Engineer: What surface does this binder cover, and what are the starting sequences?

Analyst: It covers a patch of helices and adjoining loops on YyaC, a spore protease from Clostridium.

Target: MKCHLSNIKENSEMKDELITYLNNLITEKISIKKYNSITIACIGTDRCTGDSLGPIVGDLLERKKWGNVNIVGSLEYPLHAKNIEERMGCVPDDSLIIGIDACLGDLKSIGCIRIEDKSLHPGAGVNKDLPPVGDISITGIVNLSGCLGFMTLQNTRLYTVIELAKCIANTLSEVIPFVDLNIETEEFMEEIIL

Starting nanobody: QVQLVESGGGLVQAGGSLRLSCAASGFSFSTSTAAWYRQAPGKEREWVAAINSSGSLIKYADSVKGRFTISRDNAKNTVYLQMNSLKPEDTAVYYCYVPADYDYWGQGTQVTVSA

Backbone model:
Amino acid sequence: MKCHLSNIKENSEMKDELITYLNNLITEKISIKKYNSITIACIGTDRCTGDSLGPIVGDLLERKKWGNVNIVGSLEYPLHAKNIEERMGCVPDDSLIIGIDACLGDLKSIGCIRIEDKSLHPGAGVNKDLPPVGDISITGIVNLSGCLGFMTLQNTRLYTVIELAKCIANTLSEVIPFVDLNIETEEFMEEIIL
Amino acid sequence: QVQLVESGGGLVQAGGSLRLSCAASGFSFSTSTAAWYRQAPGKEREWVAAINSSGSLIKYADSVKGRFTISRDNAKNTVYLQMNSLKPEDTAVYYCYVPADYDYWGQGTQVTVSA
């Protein structure tokens, strides 16, 4: 699901659709597999404005008092190419992982948030292969896609990144605290039936 | 000027009911989650109930499930806590919390439940 910042700020119905979509994805995941925690993996660094989306989201969320929720990646302790394998290796196997990252897109998509039922592939903008991250992805489209992805990320307006980060953090704050990880899973129900 | 103002606290006998209100002004209440916390003397502040911006998602602490009901009226910028079947253990200062662009807290309202 993709939604532009201007529609979210001015239209409560569009915001509710985004919240409902994220809640439905999470509910679907926890109906299939038992999770004991949620991990929000905030990918990026502050060395580049366009790649600072994840770290800024992480900073906004660290102040929240959410039980059973881990925040990985912040401005102080970025989750980046050199440490992502090690740090994600420390996340429990029974944690539902939501990946947060910046991306590039077409002109009409700049300033949009995208929520998808798939893993993130970090490092695409810097032409580097990194392991996929997460069960659900949330990306902010910070600038135009093209052959100069890293240079485009460097020249991205910080204002755009901050507005996307605030919106992502708010969307997560509207859903994550309400998730009930104690519901019965399909795995348990399949054991009973079979 | 940003304000969160709680009201509706007081003294009530065990088994009684109270309705708390929290009126918000000076920020985007209708786009934010709202919650109630409480703090008993000598204890840490604890979460009680939360409601998202549309009211589509609601969660209660186990200690209050079935007795307390959170609701909101976005037209009035107000969040409510209906407290039924009150127990002496519910005695605390109750705080309204709204995690908007900043973490906004009310000043608190005293609830005292006598045996």
């Amino acid at each position: 699901m993709k939604c532009h910042l201007s529609n979210i700020k001015e239209n409560s119905e569009m915001k509710d659709e985004l919240i409902t979509y994220l809640n439905n994805l999470i509910t679907e995941k926890i109906s299939i597999k038992k999770y004991n925690s949620i991990t929000i993996a905030c990918i990026g660094t502050d060395r580049c404005t366009g790649d600072s989306l994840g770290p800024i989201v992480g900073d906004l969320l660290e102040r929240k008092k959410w039980g059973n929720v881990n925040i990985v990646g912040s401005l102080e302790y970025p989750l980046h190419a050199k440490n992502i394998e090690e740090r994600m290796g420390c996340v429990p196997d029974d944690s539902l992982i939501i990946g947060i990252d910046a991306c590039l897109g077409d002109l009409k998509s700049i300033g949009c948030i995208r929520i998808e039922d798939k893993s993130l592939h970090p490092g695409a903008g810097v032409n580097k292969d990194l392991p996929p991250v997460g069960d659900i992805s949330i990306t902010g489209i910070v600038n135009l896609s093209g052959c100069l992805g890293f240079m485009t990320l460097q020249n991205t307006r910080l204002y755009t990144v901050i507005e996307l980060a605030k919106c992502i953090a708010n969307t997560l704050s509207e859903v994550i605290p309400f998730v009930d990880l104690n519901i019965e899973t399909e795995e348990f129900m399949e054991e009973i039936i079979l | 000027q940003v304000q969160l103002v709680e009201s509706g606290g007081g003294l009530v006998q065990a088994g009684g009911s109270l309705r708390l209100s929290c009126a918000a002004s000076g920020f985007s209440f209708s786009t934010s989650t709202a919650a109630w916390y409480r703090q008993a003397p000598g204890k840490e502040r604890e979460w009680v109930a939360a409601i998202n911006s549309s009211g589509s998602l609601i969660k209660y602490a186990d200690s209050v499930k079935g007795r307390f009901t959170i609701s909101r009226d976005n037209a009035k910028n107000t969040v409510y806590l209906q407290m039924n079947s009150l127990k002496p253990e519910d005695t605390a200062v109750y705080y309204c919390y709204v995690p908007a662009d900043y973490d906004y807290w009310g000043q608190g309202t005293q609830v005292t439940v006598s045996a």

Numbering is sequential along each chain. Structures and binding effects alike are computed, and remain untested by experiment. Each trial mutates the template, the best binder so far.

Engineer: The binder's CDR2 Lys59 packs against target Phe178 and hydrogen-bonds to the Val179 backbone, while CDR3 Pro99 grazes target Lys64. K59R+P99E: keep or toss?

Analyst: Keep; predicted binding improves, so this becomes the template. Arg59 adds a hydrogen bond to the target's Pro177 backbone and a salt bridge to Asp180, and Glu99 pairs with Lys64. Binder Thr33 loses its hydrogen bonds to target Glu174. Complementary charges probably help, though neither mutation is isolated.

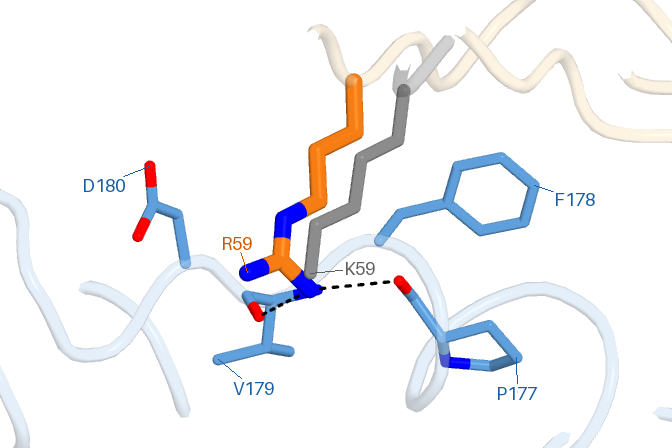
K59R beside target Pro177, Phe178, Val179 and Asp180, with the old side chain gray, the new one orange and target residues blue. Here and below, any dashes link polar atoms that lie close in one sampled model; the discussion ignores those that don't recur across predictions.

Engineer: Ile58 in CDR2 only brushes target Phe178. How does I58F compare with the template?

Analyst: Its predicted affinity is about the same, and the template stays. The ring also makes scant contact, so the extra bulk seems to go unused.

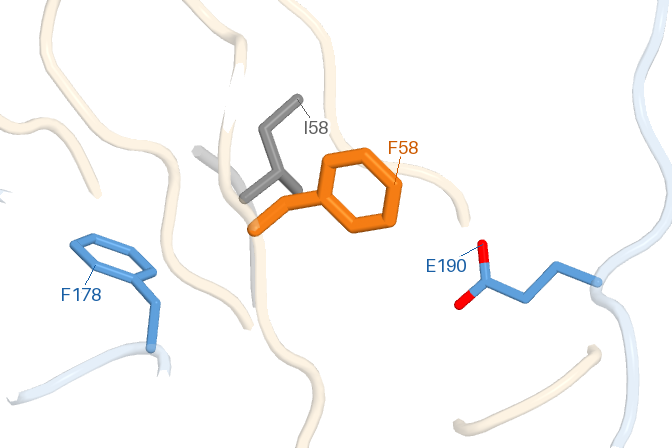
I58F with target Phe178 and Glu190.

Engineer: In CDR2, Asn52 bonds to the target's Glu174 backbone and rests against Glu174 and Phe178. Leu57 lies against target Asn23, Val175 and Phe178. True or false: N52R+L57I strengthens binding.

Analyst: False; predicted binding is far weaker, with no reliable binding geometry. Long arginine or differently branched isoleucine could spoil the fit.

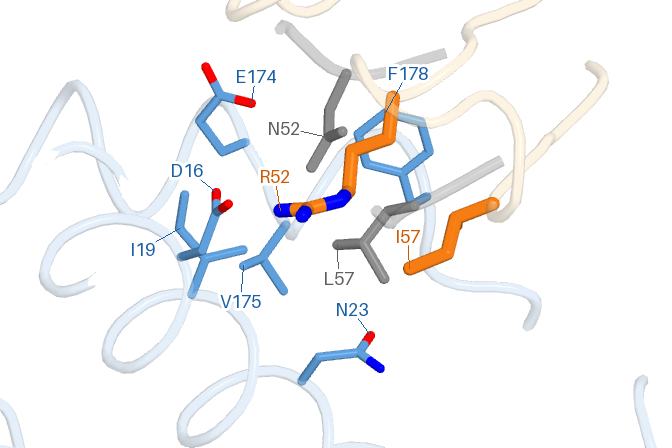
N52R+L57I near target Asn23, Glu174, Val175 and Phe178.

Engineer: Ala50 in CDR2 packs against target Phe178. True or false: A50G weakens binding.

Analyst: False; the modeled binder is stronger and becomes the template. Gly50 hardly meets Phe178, and binder Ser54 and Arg59 lose a hydrogen bond to target Asp16 and the Asp180 salt bridge, respectively. Those losses don't explain the gain; perhaps removing the methyl gives the ring room.

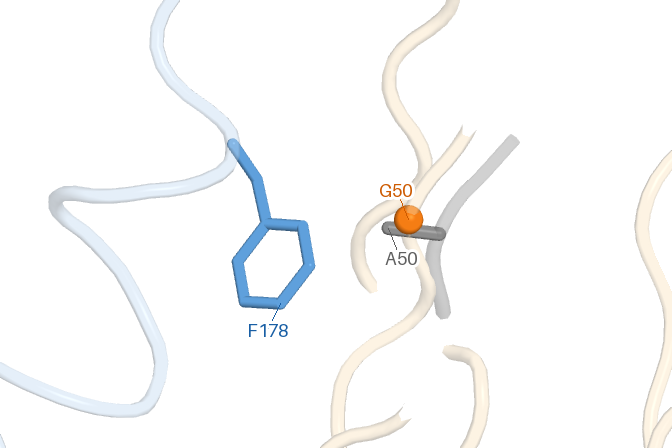
A50G beside target Phe178.

Engineer: Ser53 in CDR2 hydrogen-bonds to target Glu174 through both backbone and side chain. Does S53T reduce affinity?

Analyst: Yes, the prediction is lower, so serine stays. Threonine keeps both bonds and adds packing against Glu174. The contacts show no loss, but its methyl may crowd a tight spot.

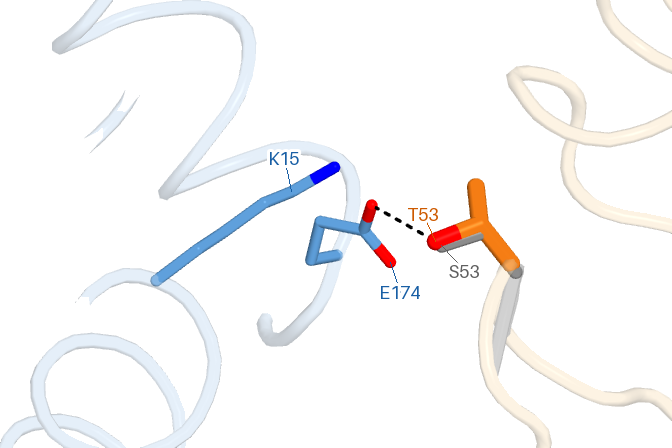
S53T with target Lys15 and Glu174.

Engineer: S53K+E99M replaces that serine and the glutamate paired with target Lys64. Keep or toss?

Analyst: Toss; predicted binding falls sharply, and no dependable complex emerges. Lysine may be too long, and methionine cannot form a salt bridge, but their effects can't be separated.

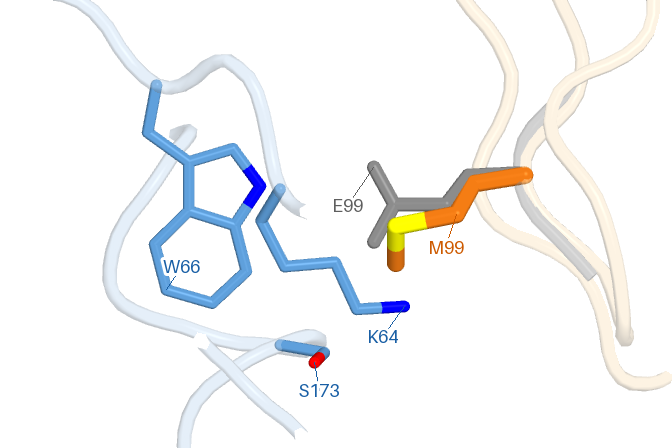
E99M overlaid on the earlier design's pose, near target Lys64, Trp66 and Ser173.

Engineer: Thr31 in CDR1 skims target Glu174, and Leu57 still meets Asn23, Val175 and Phe178. How does T31S+L57Y compare with the template?

Analyst: It falls short in the predictions and is dropped. Ser31 remains peripheral. Tyr57 reaches target Ile19 but loses Val175, and binder Arg59 stops packing against target Val179. The ring may fit less snugly than leucine.

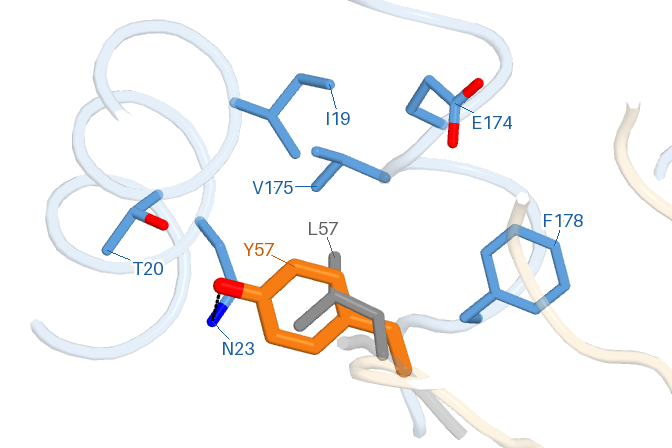
L57Y among target Ile19, Asn23, Val175 and Phe178.

Engineer: True or false: T31S alone, at that marginal contact, strengthens binding.

Analyst: False; predicted binding is essentially unchanged, as is the template. Serine grazes target Glu174 just as threonine does, which points to L57Y as the previous trial's problem.

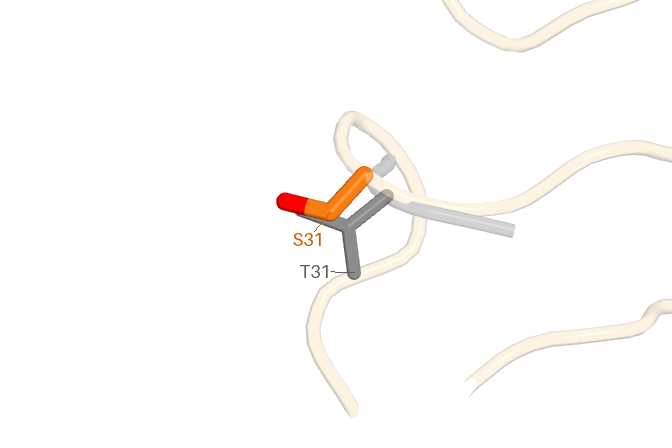
T31S, with no target residue close enough to draw.

Engineer: Thr33 in CDR1 packs against target Glu174 and Phe178, and Gly50 borders that ring. True or false: T33D+G50H weakens binding.

Analyst: True; it is predicted to be much weaker, with no trustworthy placement. Aspartate could repel Glu174, and histidine could crowd Phe178.

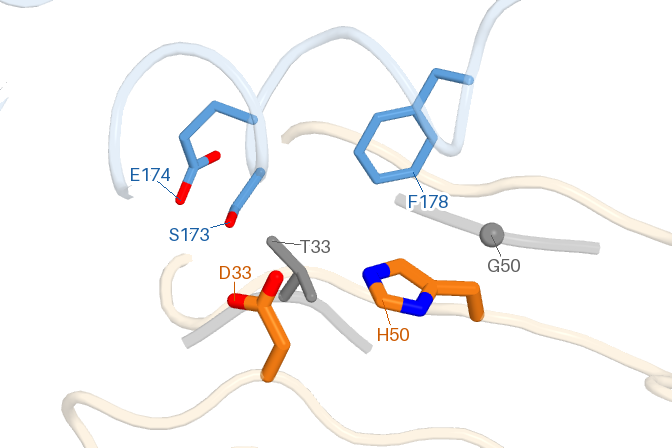
T33D+G50H near target Ser173, Glu174 and Phe178.

Engineer: Ile51 in CDR2 has only glancing contact with target Phe178, like Thr31 with Glu174. Does T31S+I51L reduce affinity?

Analyst: No, it raises predicted affinity, and both mutations enter the template. Both positions remain peripheral, but the binder's framework Trp47 now packs against Phe178, while Arg59 loses its packing against target Val179. Since T31S alone is neutral, I51L probably helps, perhaps by subtly reseating CDR2.

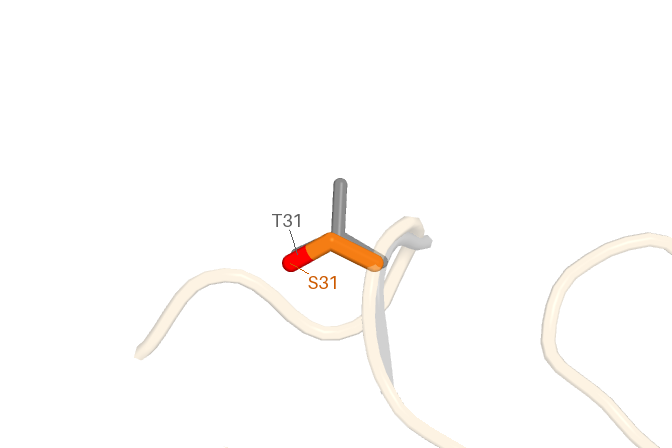
T31S, with no target residue within drawing range.

Engineer: Arg59 now bonds to the target's Pro177 backbone and lies against Phe178 and Asp180. Glu99 pairs with target Lys64 and hydrogen-bonds to Trp66. R59L+E99I: keep or toss?

Analyst: Toss; modeled binding is far worse. Both replacements still pack against the target, and binder Tyr37 and Tyr97 gain hydrogen bonds to the target's Lys65 backbone. Yet the polar links at 59 and 99 vanish, and hydrophobic contact apparently cannot replace them.

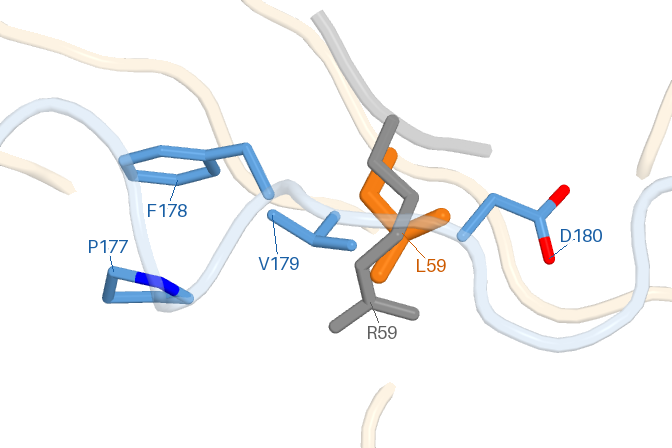
R59L with target Pro177, Phe178, Val179 and Asp180.

Engineer: Gly50 scarcely contacts target Phe178. How does G50K compare with the template?

Analyst: It falls far short in predicted affinity. Lys50 packs against Phe178 and takes over Arg59's bond to the target's Pro177 backbone. Binder Trp47 loses Phe178, and Thr33 loses target Glu174. Despite gains elsewhere, filling this space seems to displace useful neighbors.

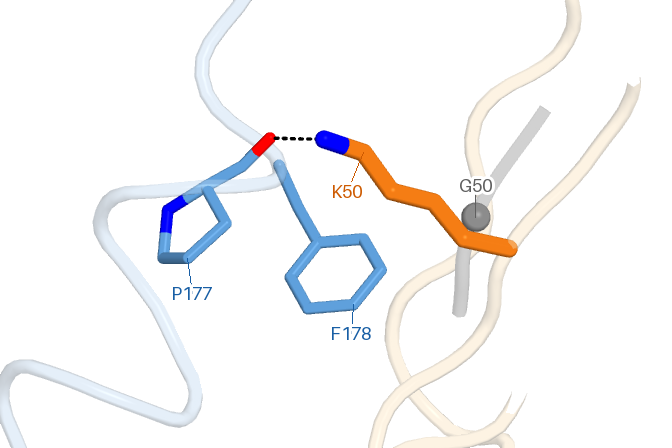
G50K beside target Pro177 and Phe178.

Engineer: S53R+L57R replaces the serine bonded to target Glu174 and the leucine against Asn23, Val175 and Phe178. True or false: it strengthens binding.

Analyst: False; predicted binding is much weaker, and the binder shifts. Arg53 forms salt bridges with target Asp16 and Glu174 but approaches positively charged Lys15. Arg57 bonds to Asn23 and loses Val175, while binder Asn52 loses Glu174. The long side chains probably unseat CDR2.

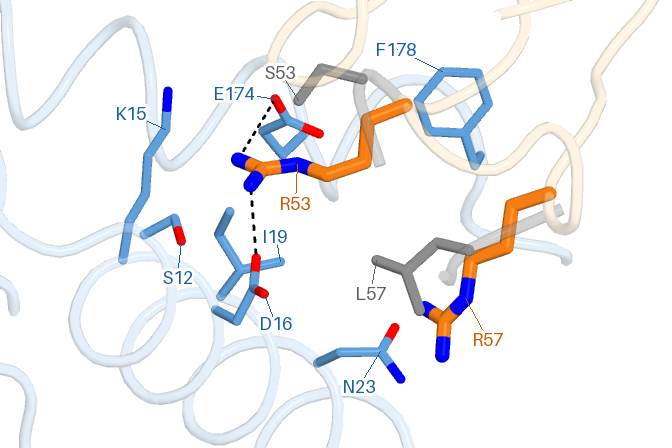
S53R+L57R near target Lys15, Asp16, Asn23, Glu174 and Phe178.

Engineer: G50Y+R59D changes the glycine beside target Phe178 and the arginine spanning Pro177 to Asp180. True or false: it weakens binding.

Analyst: True; the prediction is far worse, with no credible docked arrangement. Tyrosine may obstruct Phe178, and aspartate may repel Asp180.

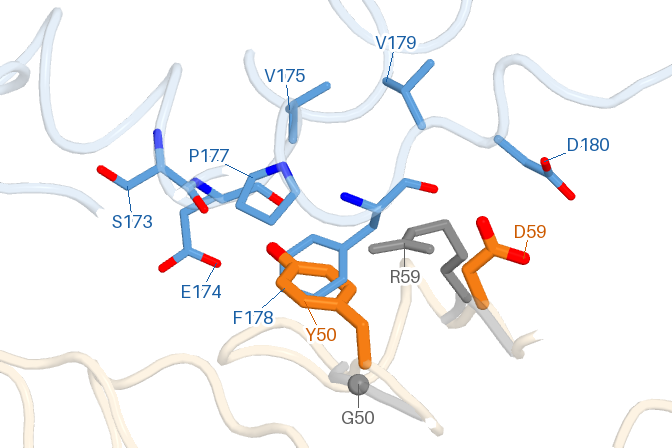
G50Y+R59D overlaid on the earlier design's pose, near target Pro177, Phe178 and Asp180.

Engineer: Does S53Q, replacing the serine doubly bonded to target Glu174, reduce affinity?

Analyst: Yes, the predicted drop is large. Gln53 keeps the backbone bond, but its side chain bonds to target Lys15 instead, and binder Trp47 loses Phe178. Together with threonine's result, this suggests the site needs a very small hydrogen-bond donor.

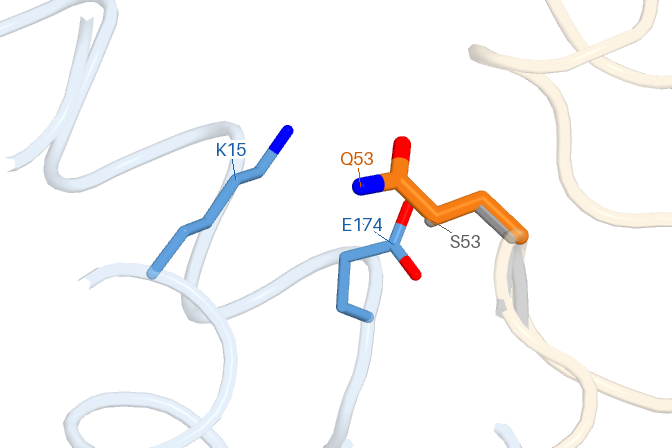
S53Q with target Lys15 and Glu174.

Engineer: G50R again alters the glycine at the edge of target Phe178. Keep or toss?

Analyst: Toss; expected binding is far weaker. Like lysine, arginine takes the target's Pro177 backbone from binder Arg59 and costs the Trp47 and Thr33 contacts, although Arg59 regains its salt bridge to target Asp180. Crowding fits every larger residue tried here.

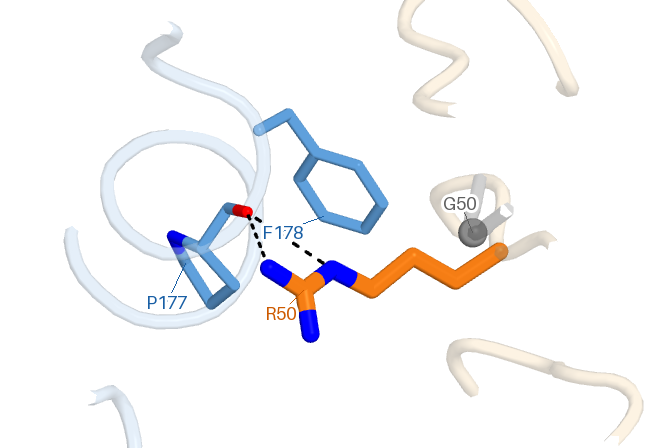
G50R beside target Pro177 and Phe178.

Engineer: Asp101 in CDR3 has no consistent target contact. How does D101E compare with the template?

Analyst: It matches closely in the predictions, so the template stays. Glutamate finds no steady partner either, which probably explains the tie.

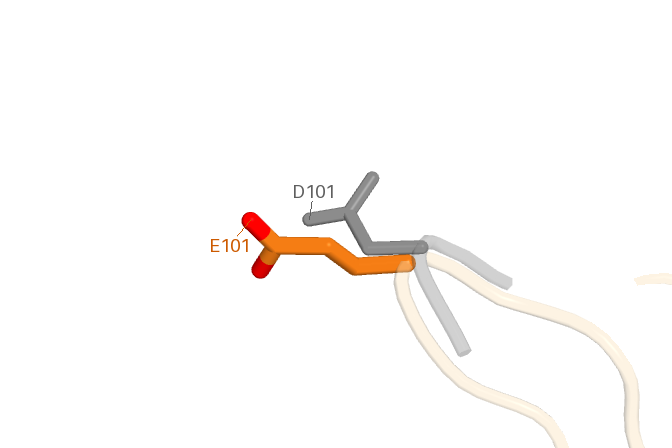
D101E, with no target residue near enough to show.

Engineer: Which design is best overall?

Analyst: The one carrying T31S+A50G+I51L+K59R+P99E. It has a confidently modeled interface and is predicted to bind far better than the start.

Its sequence: QVQLVESGGGLVQAGGSLRLSCAASGFSFSSSTAAWYRQAPGKEREWVAGLNSSGSLIRYADSVKGRFTISRDNAKNTVYLQMNSLKPEDTAVYYCYVEADYDYWGQGTQVTVSA

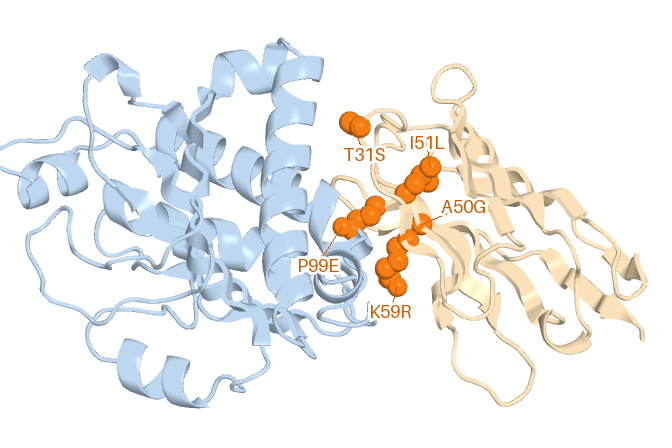
The final complex, with the target pale blue, the binder pale orange and side chains that differ from the start as orange spheres.

Engineer: What does this target want from a binder?

Analyst: The predictions favor a close fit around target Phe178, supplied by binder Thr33, Trp47, Asn52, Leu57 and Arg59, with glycine leaving room at 50 and leucine probably helping indirectly at 51. Target Glu174 suits small polar partners: Ser53 at its side chain and Asn52 at its backbone.

On the flanks, they favor positive Arg59 along the target's Pro177 to Asp180 stretch, and negative Glu99 facing target Lys64 and Trp66. The binder's framework Lys65 also pairs with Asp180, though its Asp62 brings a like charge close.

Binder positions 31, 58 and 101 tolerate the changes tried. The predictions argue against enlarging 50 or 53, putting a ring at 57, or making 59 and 99 hydrophobic together, even when such mutations create new contacts.